# Mutations across a two-helix minibinder docked on a DUF1732 domain protein from Glossina

The target is a DUF1732 domain-containing protein from Glossina, and the sequence shown may be one domain of it. The binder is a 93-residue minibinder.

Target sequence: MAWKFRLFEGKELKKIIEEKLSSINLEIDKLNSNLVTCFKEYRKKLNNKIREINVKYDTNRLEQEIAIVISKTDINEEIDRISIHTKRLFDILNNERLIGMKSNFILQEIIRESNTITSKAININIVKSAIEIKILTEQIREQIQNIE

Starting binder sequence: MSEEDLEDLIELYEIKIDRLDKLIRALLDEVNKLEEDDEKDGGGPDGDDDKDKAKFLIVVALFLYVLLDFAEEIVEGLREMLREERRRRRRRR

Folding the sequences together gives this model.
């Protein structure tokens, strides 16, 4: 009787963790969308300010300076690494018995990438998504700790 | 995220804002120096180089102003999140 209850509880806990991983994937989609939007917003604000001061500036040099800003605020690699780590967690939950050690390392890496995203962010919505990913990641960590 | 974590993140961005403000002021001070030297030279041969350098520094300052605007928007959003977290805790106790 007790072992049957444990098997049912394990399935429900796995479902809860997978729902949080799916929420992380939704935040990843928001990060990708907001990244495109923030660079467009940056270009628009900069061009408006340049037009306001009526200064002719070499277009090629302007685009080079914009590219430097984009490269310093580019979070594509961090987003991709979070996506890969999220997929690894799905795989661990479905394919492995001893999930605590591997899951903890992967969760720590997700938090590390999320911190890098907040450090590079130039848009509040990017910061909000990074924070939500950290919250979801800590909630997953707590659930996994309760299994072990 | 705890209230302390949000407060620390706000402080981080406020430090970034202070650094950006100081950089912008330094660039504008350099622009003023270049314009002062140009007036003393009466627009001699060096005047065109000073004008081009001043334009470049102004454009760099505009880049930093846009980044400063974004950092201020982030602080505003984080403060709203902190207020929401404080309201949530009072309701739960």
């Amino acid at each position: 009787m007790a072992w049957k209850f444990r098997l049912f509880e394990g399935k429900e806990l796995k479902k809860i963790i997978e729902e949080k991983l799916s929420s992380i994937n939704l935040e990843i989609d928001k990060l990708n969308s907001n990244l495109v939007t923030c660079f467009k917003e940056y270009r628009k604000k900069l061009n408006n300010k340049i037009r306001e001061i009526n200064v002719k500036y070499d277009t090629n040099r302007l685009e080079q300076e914009i590219a430097i800003v984009i490269s310093k605020t580019d979070i594509n690699e961090e987003i991709d690494r979070i996506s890969i780590h999220t997929k690894r967690l799905f795989d661990i939950l479905n394919n492995e018995r001893l999930i605590g050690m591997k899951s903890n390392f992967i969760l720590q890496e997700i938090i590390r990438e999320s911190n890098t995203i907040t450090s590079k962010a130039i848009n509040i919505n990017i910061v909000k998504s990074a924070i939500e990913i950290k919250i979801l990641t800590e909630q997953i960590r707590e659930q996994i700790q309760n299994i072990e | 995220m705890s209230e302390e974590d949000l407060e620390d993140l706000i402080e981080l961005y406020e430090i970034k804002i202070d650094r950006l403000d100081k950089l912008i002021r330094a660039l504008l001070d350099e622009v003023n120096k270049l314009e002062e030297d140009d007036e003393k030279d009466g627009g001699g041969p060096d005047g065109d180089d000073d004008k081009d350098k001043a334009k470049f520094l102004i454009v760099v300052a505009l880049f930093l102003y846009v980044l400063l605007d974004f950092a201020e928007e982030i602080v505003e959003g984080l403060r709203e999140m902190l207020r929401e977290e404080r309201r949530r805790r009072r309701r739960r106790r």

Structures here are computed models, and each reported effect on binding comes from a computed interface score, not an experiment. Whether any of these designs binds in reality is unknown.

## The target site

The site on the target is mostly helical. One helix supplies C38, E41, Y42, K45, L46, K49, I50 and I53, a loop carries V55, K56 and Y57, and the next helix adds R61, L62, E65 and V69. Further along the chain, the stretch from T118 to I135 presents the nonpolar residues I122, I124, V127 and I131. The surface is therefore greasy, but dotted with lysines and a few acids.

The binder meets it mainly through its helix 2. In the starting design, binder residues V59, L62, F63, V66, L67, F70 and I74 form a nonpolar stripe along this helix, while D69 and E73 pair with target lysines K49 and K45. Helix 1 contributes less: L9 rests on I131, and the side chains of Y13 and K16 hydrogen-bond to the target backbone at T118 and S119. The starting design is the first incumbent. Each mutant below is compared with the incumbent of the moment, which is replaced only when a mutant improves on it.

## The middle and far end of helix 2

The first mutation is F to G at position 70, in the middle of binder helix 2. The phenylalanine lies against target residues E41, Y42, K45 and I122. Predicted affinity is essentially unchanged, and the incumbent stays. G70 has no side chain and retains only a faint contact with I122, which suggests that the aromatic ring's broad contact earns little in the prediction.

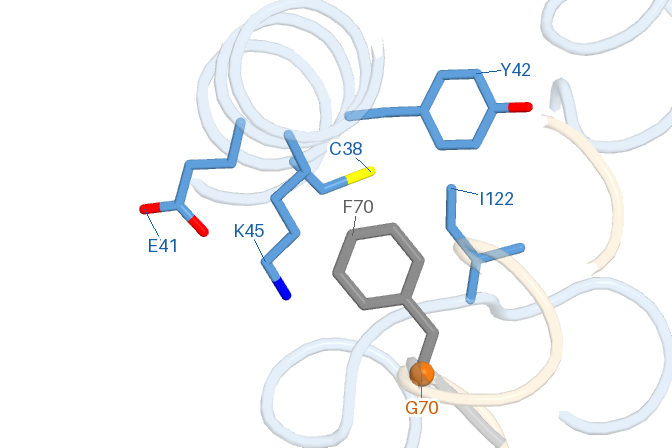
Close-up of F to G at position 70, with the old side chain in gray, the new one in orange and target residues C38, E41, Y42, K45 and I122 in blue. Dashes in these pictures mark polar contacts in a single prediction; the text goes by what most predictions agree on, which may be fewer bonds.

Next comes I to H at position 74, one helical turn further on. Isoleucine here nestles among target residues I122, N123, I124 and V127. The mutant shows a large predicted loss and is dropped. The model gives no reliable placement for H74, so its contacts cannot be read. A likely reason is that a polar ring is a poor substitute for a greasy side chain among these nonpolar neighbors.

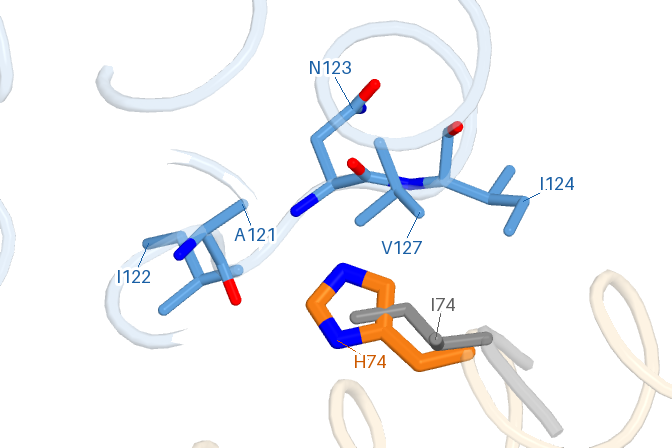
Close-up of I to H at position 74, with target residues A121, I122, N123, I124 and V127.

At position 63, F changes to Y, which adds a single hydroxyl group to the ring. The phenylalanine packs against target residues L46, L62 and E65. Predicted affinity falls, and the incumbent remains. The position of Y63 is uncertain in the model, so the explanation is tentative: the extra polar group may sit badly beside the two leucines.

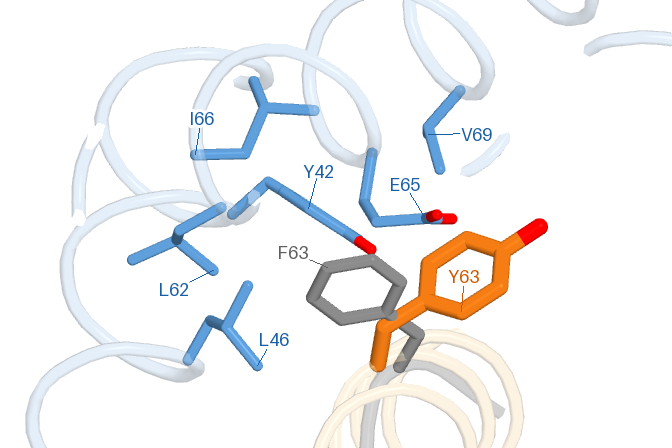
Close-up of F to Y at position 63, with target residues Y42, L46, L62, E65, I66 and V69.

Position 74 is then changed from I to E, replacing the same contacts with I122, N123, I124 and V127 by a negatively charged side chain. Again the predicted loss is large, and the mutation is not kept. E74 has no dependable pose either. Histidine and glutamate differ in shape and charge but are both polar, so the shared result fits a spot that calls for a nonpolar side chain.

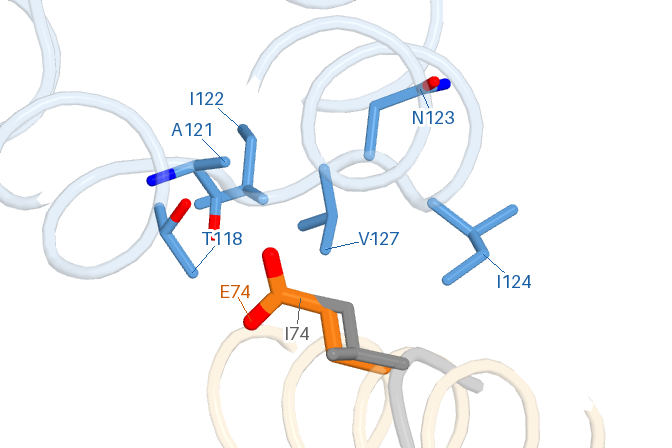
Close-up of I to E at position 74, with target residues T118, A121, I122, N123, I124 and V127.

The L to F mutation at position 78 enlarges a nonpolar side chain near the end of the interface. In the incumbent, L78 only grazes target residues I124, V127 and I131. The mutant has lower predicted affinity, and leucine stays. Where the new ring goes is not resolved. Since both residues are nonpolar, size is the more likely problem.

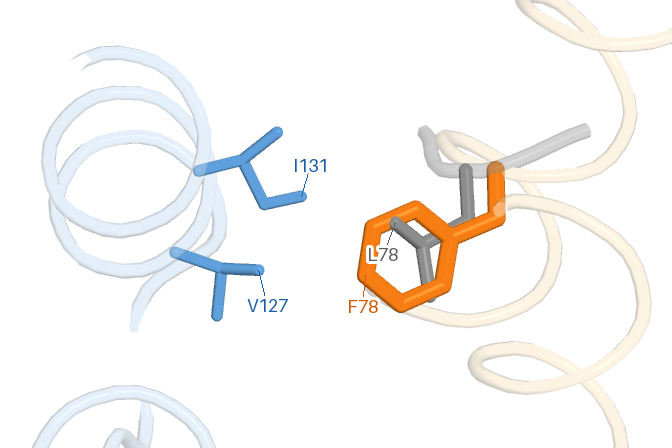
Close-up of L to F at position 78, with target residues V127 and I131.

At position 73, E becomes D, which keeps the negative charge but shortens the side chain. The glutamate forms a salt bridge with target residue K45. No real change in predicted affinity follows, and the incumbent is retained. D73 makes only slight contact with K45, so the salt bridge is lost without a visible penalty. Perhaps a negative charge near the lysine is enough.

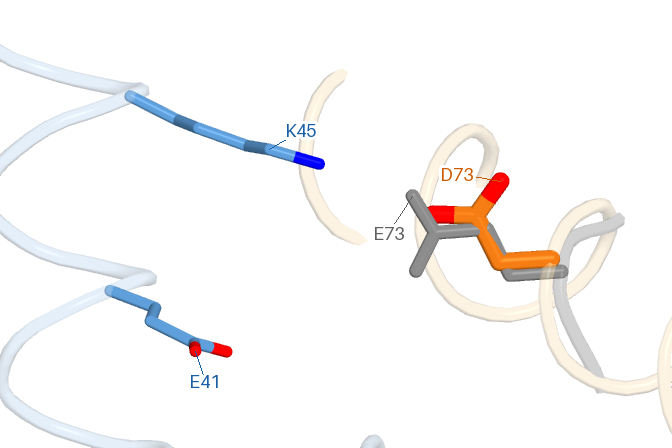
Close-up of E to D at position 73, with target residues E41 and K45.

## The start of helix 2, by the target loop

The V to I mutation at position 59 adds one carbon to a side chain that packs on target residue Y57. Predicted affinity holds level, so valine remains. I59 keeps Y57 and reaches I50 as well, while M81, far along the binder helix, loses its packing on I131. The added contact and the lost one may offset each other.

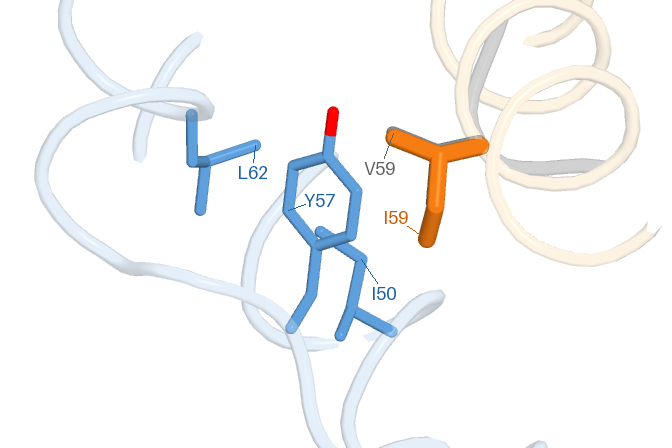
Close-up of V to I at position 59, with target residues I50, Y57 and L62.

At position 56, F changes to H, one aromatic ring for another that is smaller and polar. The phenylalanine packs on target residue R61. Predicted affinity rises, and this mutant becomes the incumbent. H56 now hydrogen-bonds to Y57, although M81 again loses I131. The likely benefit is polarity: histidine can answer the polar groups of Y57 and R61, which phenylalanine cannot.

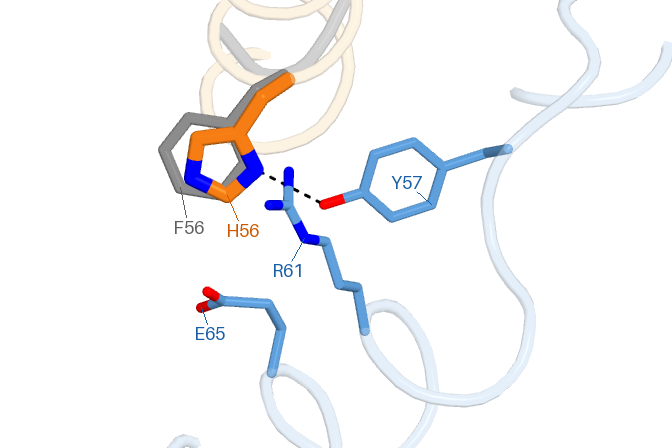
Close-up of F to H at position 56, with target residues Y57, R61 and E65.

With H56 in place, K to Q at position 55 removes a positive charge beside the target loop. The lysine packs along target residue V55. The result is a predicted loss, and lysine stays. Q55 does hydrogen-bond to the backbone of target residue K56, but it gives up the packing on V55. The shorter side chain may cover the loop less well, though the contacts alone do not settle the matter.

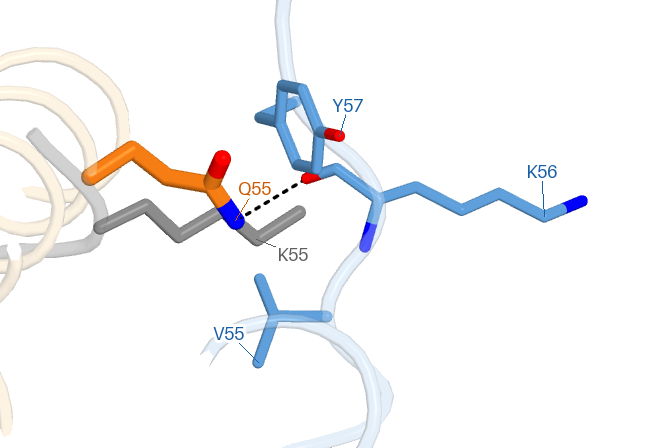
Close-up of K to Q at position 55, with target residues V55, K56 and Y57.

## Position 70 again, and the edge of helix 1

Position 70 now changes from F to M, exchanging a rigid ring for a flexible, nonpolar chain. F70 still touches target residues E41, Y42, K45 and I122. This brings a predicted gain, and M70 is carried forward with H56. Methionine touches the same four residues. Around it, K55 gains a hydrogen bond to the backbone of K56, D69 moves its salt bridge from K49 to K45, and V66 loses K49. A flexible side chain may suit this mixed surface better than a flat ring, but the nearly identical contacts do not prove it.

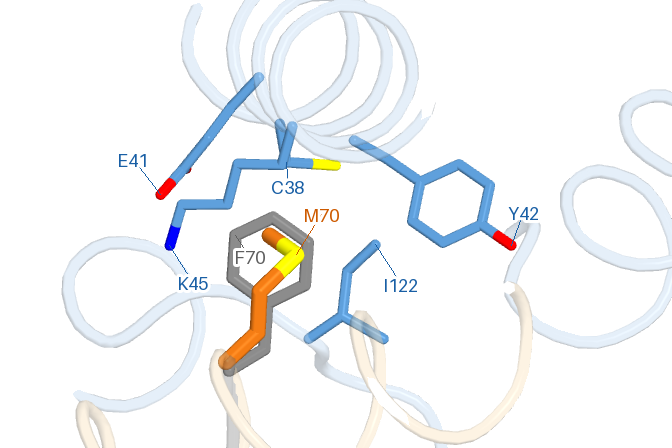
Close-up of F to M at position 70, with target residues C38, E41, Y42, K45 and I122.

D to E at position 5, on binder helix 1, lengthens an acidic side chain that has no steady contact with the target. Predicted affinity stays about where it was, and the incumbent is unchanged. E5 finds no lasting contact either, and the charge is the same, so there is little reason to expect a shift.

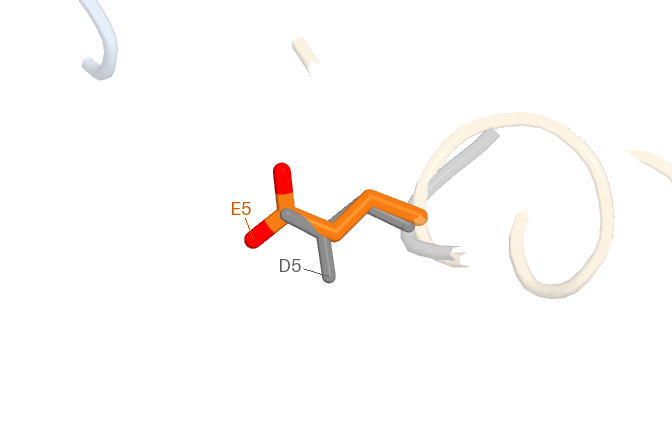
Close-up of D to E at position 5, with no target residue close enough to be drawn.

## The central face around Y42

At position 67, L changes to R, placing a long, charged side chain where leucine packs on target residue Y42. The mutant suffers a predicted loss, and leucine is kept. R67 makes only glancing contact with Y42 and V69. The probable cause is the replacement of a greasy side chain by a charged one at a largely nonpolar spot.

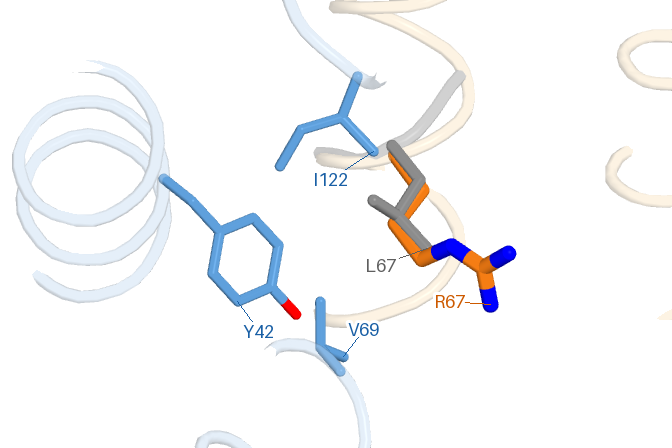
Close-up of L to R at position 67, with target residues Y42, V69 and I122.

Position 63 comes up once more, this time as F to A, which removes the whole ring. The phenylalanine packs on target residues L46, L62 and E65. Predicted affinity rises by a large margin, and the mutant becomes the incumbent, now holding H56, A63 and M70. A63 still packs on L46, and its backbone hydrogen-bonds to Y42. Elsewhere, binder residue D52 gains a salt bridge with R61. The small side chain probably relieves crowding and lets the helix sit closer, which also agrees with the poor result for the slightly larger tyrosine.

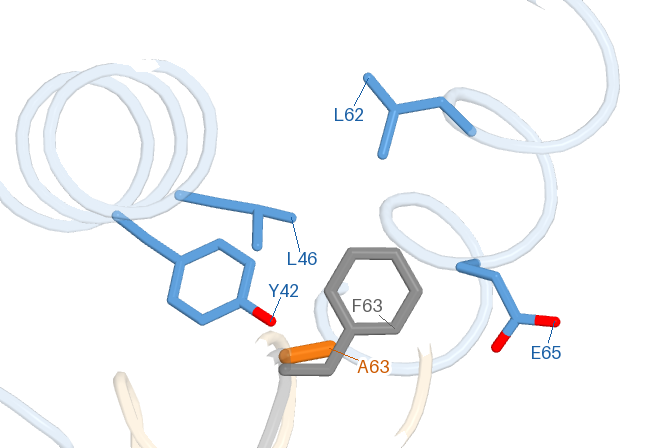
Close-up of F to A at position 63, with target residues Y42, L46, L62 and E65.

The V to L mutation at position 66 enlarges a side chain that packs on target residues Y42, K45 and L46. Predicted affinity falls, and valine stays. L66 keeps those contacts and adds K49, and V59 gains I50. Against that, L62 loses I50, Y65 loses K49 and D69 loses its salt bridge with K45. The extra bulk seems to disturb its neighbors more than its own new contact repays.

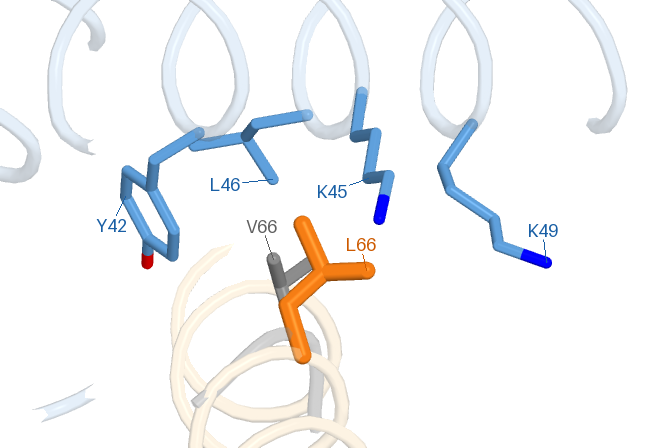
Close-up of V to L at position 66, with target residues Y42, K45, L46 and K49.

## The start of helix 2 again, and the binder loop

V to L at position 59 again tests a larger nonpolar side chain where valine packs on target residue Y57. The predicted affinity barely moves, so the incumbent stands. L59 trades Y57 for I50, R61, L62 and E65. Meanwhile H56 loses its hydrogen bond to Y57, L62 loses K49 and A63 loses L46. As with isoleucine, gains and losses may balance.

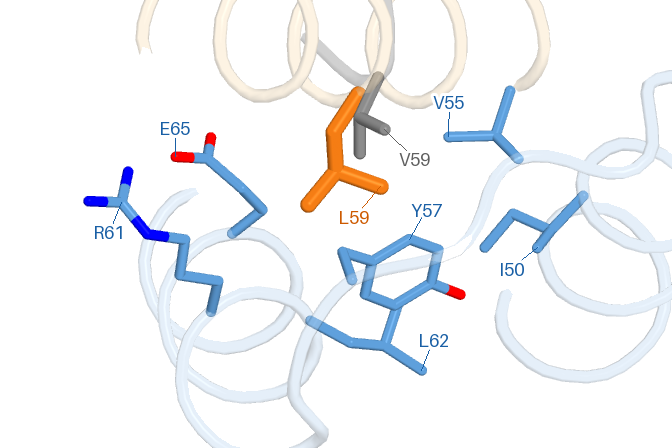
Close-up of V to L at position 59, with target residues I50, V55, Y57, R61, L62 and E65.

G to P at position 42 stiffens the binder's loop, at a point where glycine has no steady contact with the target. The mutant is predicted to bind about as well as the incumbent, which is kept. P42 makes no steady contact either, and the one recorded difference is that L78 no longer packs on I124. With the mutated residue away from the interface, a small effect is unsurprising.

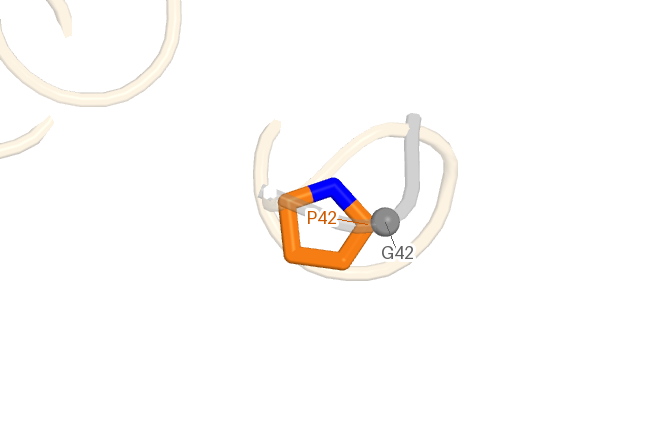
Close-up of G to P at position 42, with no target residue close enough to be drawn.

## The final design

The best design overall is the incumbent carrying F to H at 56, F to A at 63 and F to M at 70. Its predicted affinity is far above that of the starting design, and its modelled interface is confident.

Final binder sequence: MSEEDLEDLIELYEIKIDRLDKLIRALLDEVNKLEEDDEKDGGGPDGDDDKDKAKHLIVVALALYVLLDMAEEIVEGLREMLREERRRRRRRR

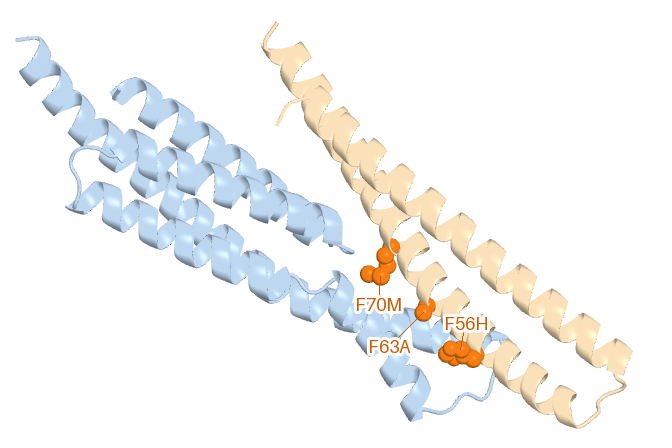
The whole final complex, with the target in pale blue, the binder in pale orange and the side chains that differ from the start as orange spheres.

## What this target wants from a binder

The predictions favor a helix that presents a nonpolar stripe, with its bulk carefully placed. Position 74 is the clearest anchor: it faces I122, I124 and V127, and isoleucine should stay, since both polar replacements bring large predicted losses. Position 67, against Y42, also favors a nonpolar side chain over a charged one.

Size matters as much as greasiness. Position 63, beside L46, favors alanine over either large ring. Valine at 66 is preferred to leucine, and leucine at 78 to phenylalanine. Position 59 is more forgiving, accepting valine, isoleucine or leucine with little predicted difference.

Position 70 favors methionine. Phenylalanine and glycine score alike there in the starting design, so covering more surface does not by itself guarantee a gain.

Near the target loop, the predictions favor side chains that can meet polar groups. Histidine at 56 suits Y57 and R61 better than phenylalanine does, and lysine at 55 is preferred to glutamine. Acidic residues at 69 and 73 suit the lysine-rich helix, though at 73 the shorter aspartate does about as well, so a perfect salt bridge does not seem essential. Position 69 was never varied, and its value is inferred from its contacts alone. The same holds for L62 on helix 2 and for L9, Y13 and K16 on helix 1.

What to avoid, then, is polarity or charge against the isoleucine-rich patch, and extra bulk where the helix already sits close. Changes away from the interface, as at positions 5 and 42, offer little in these predictions.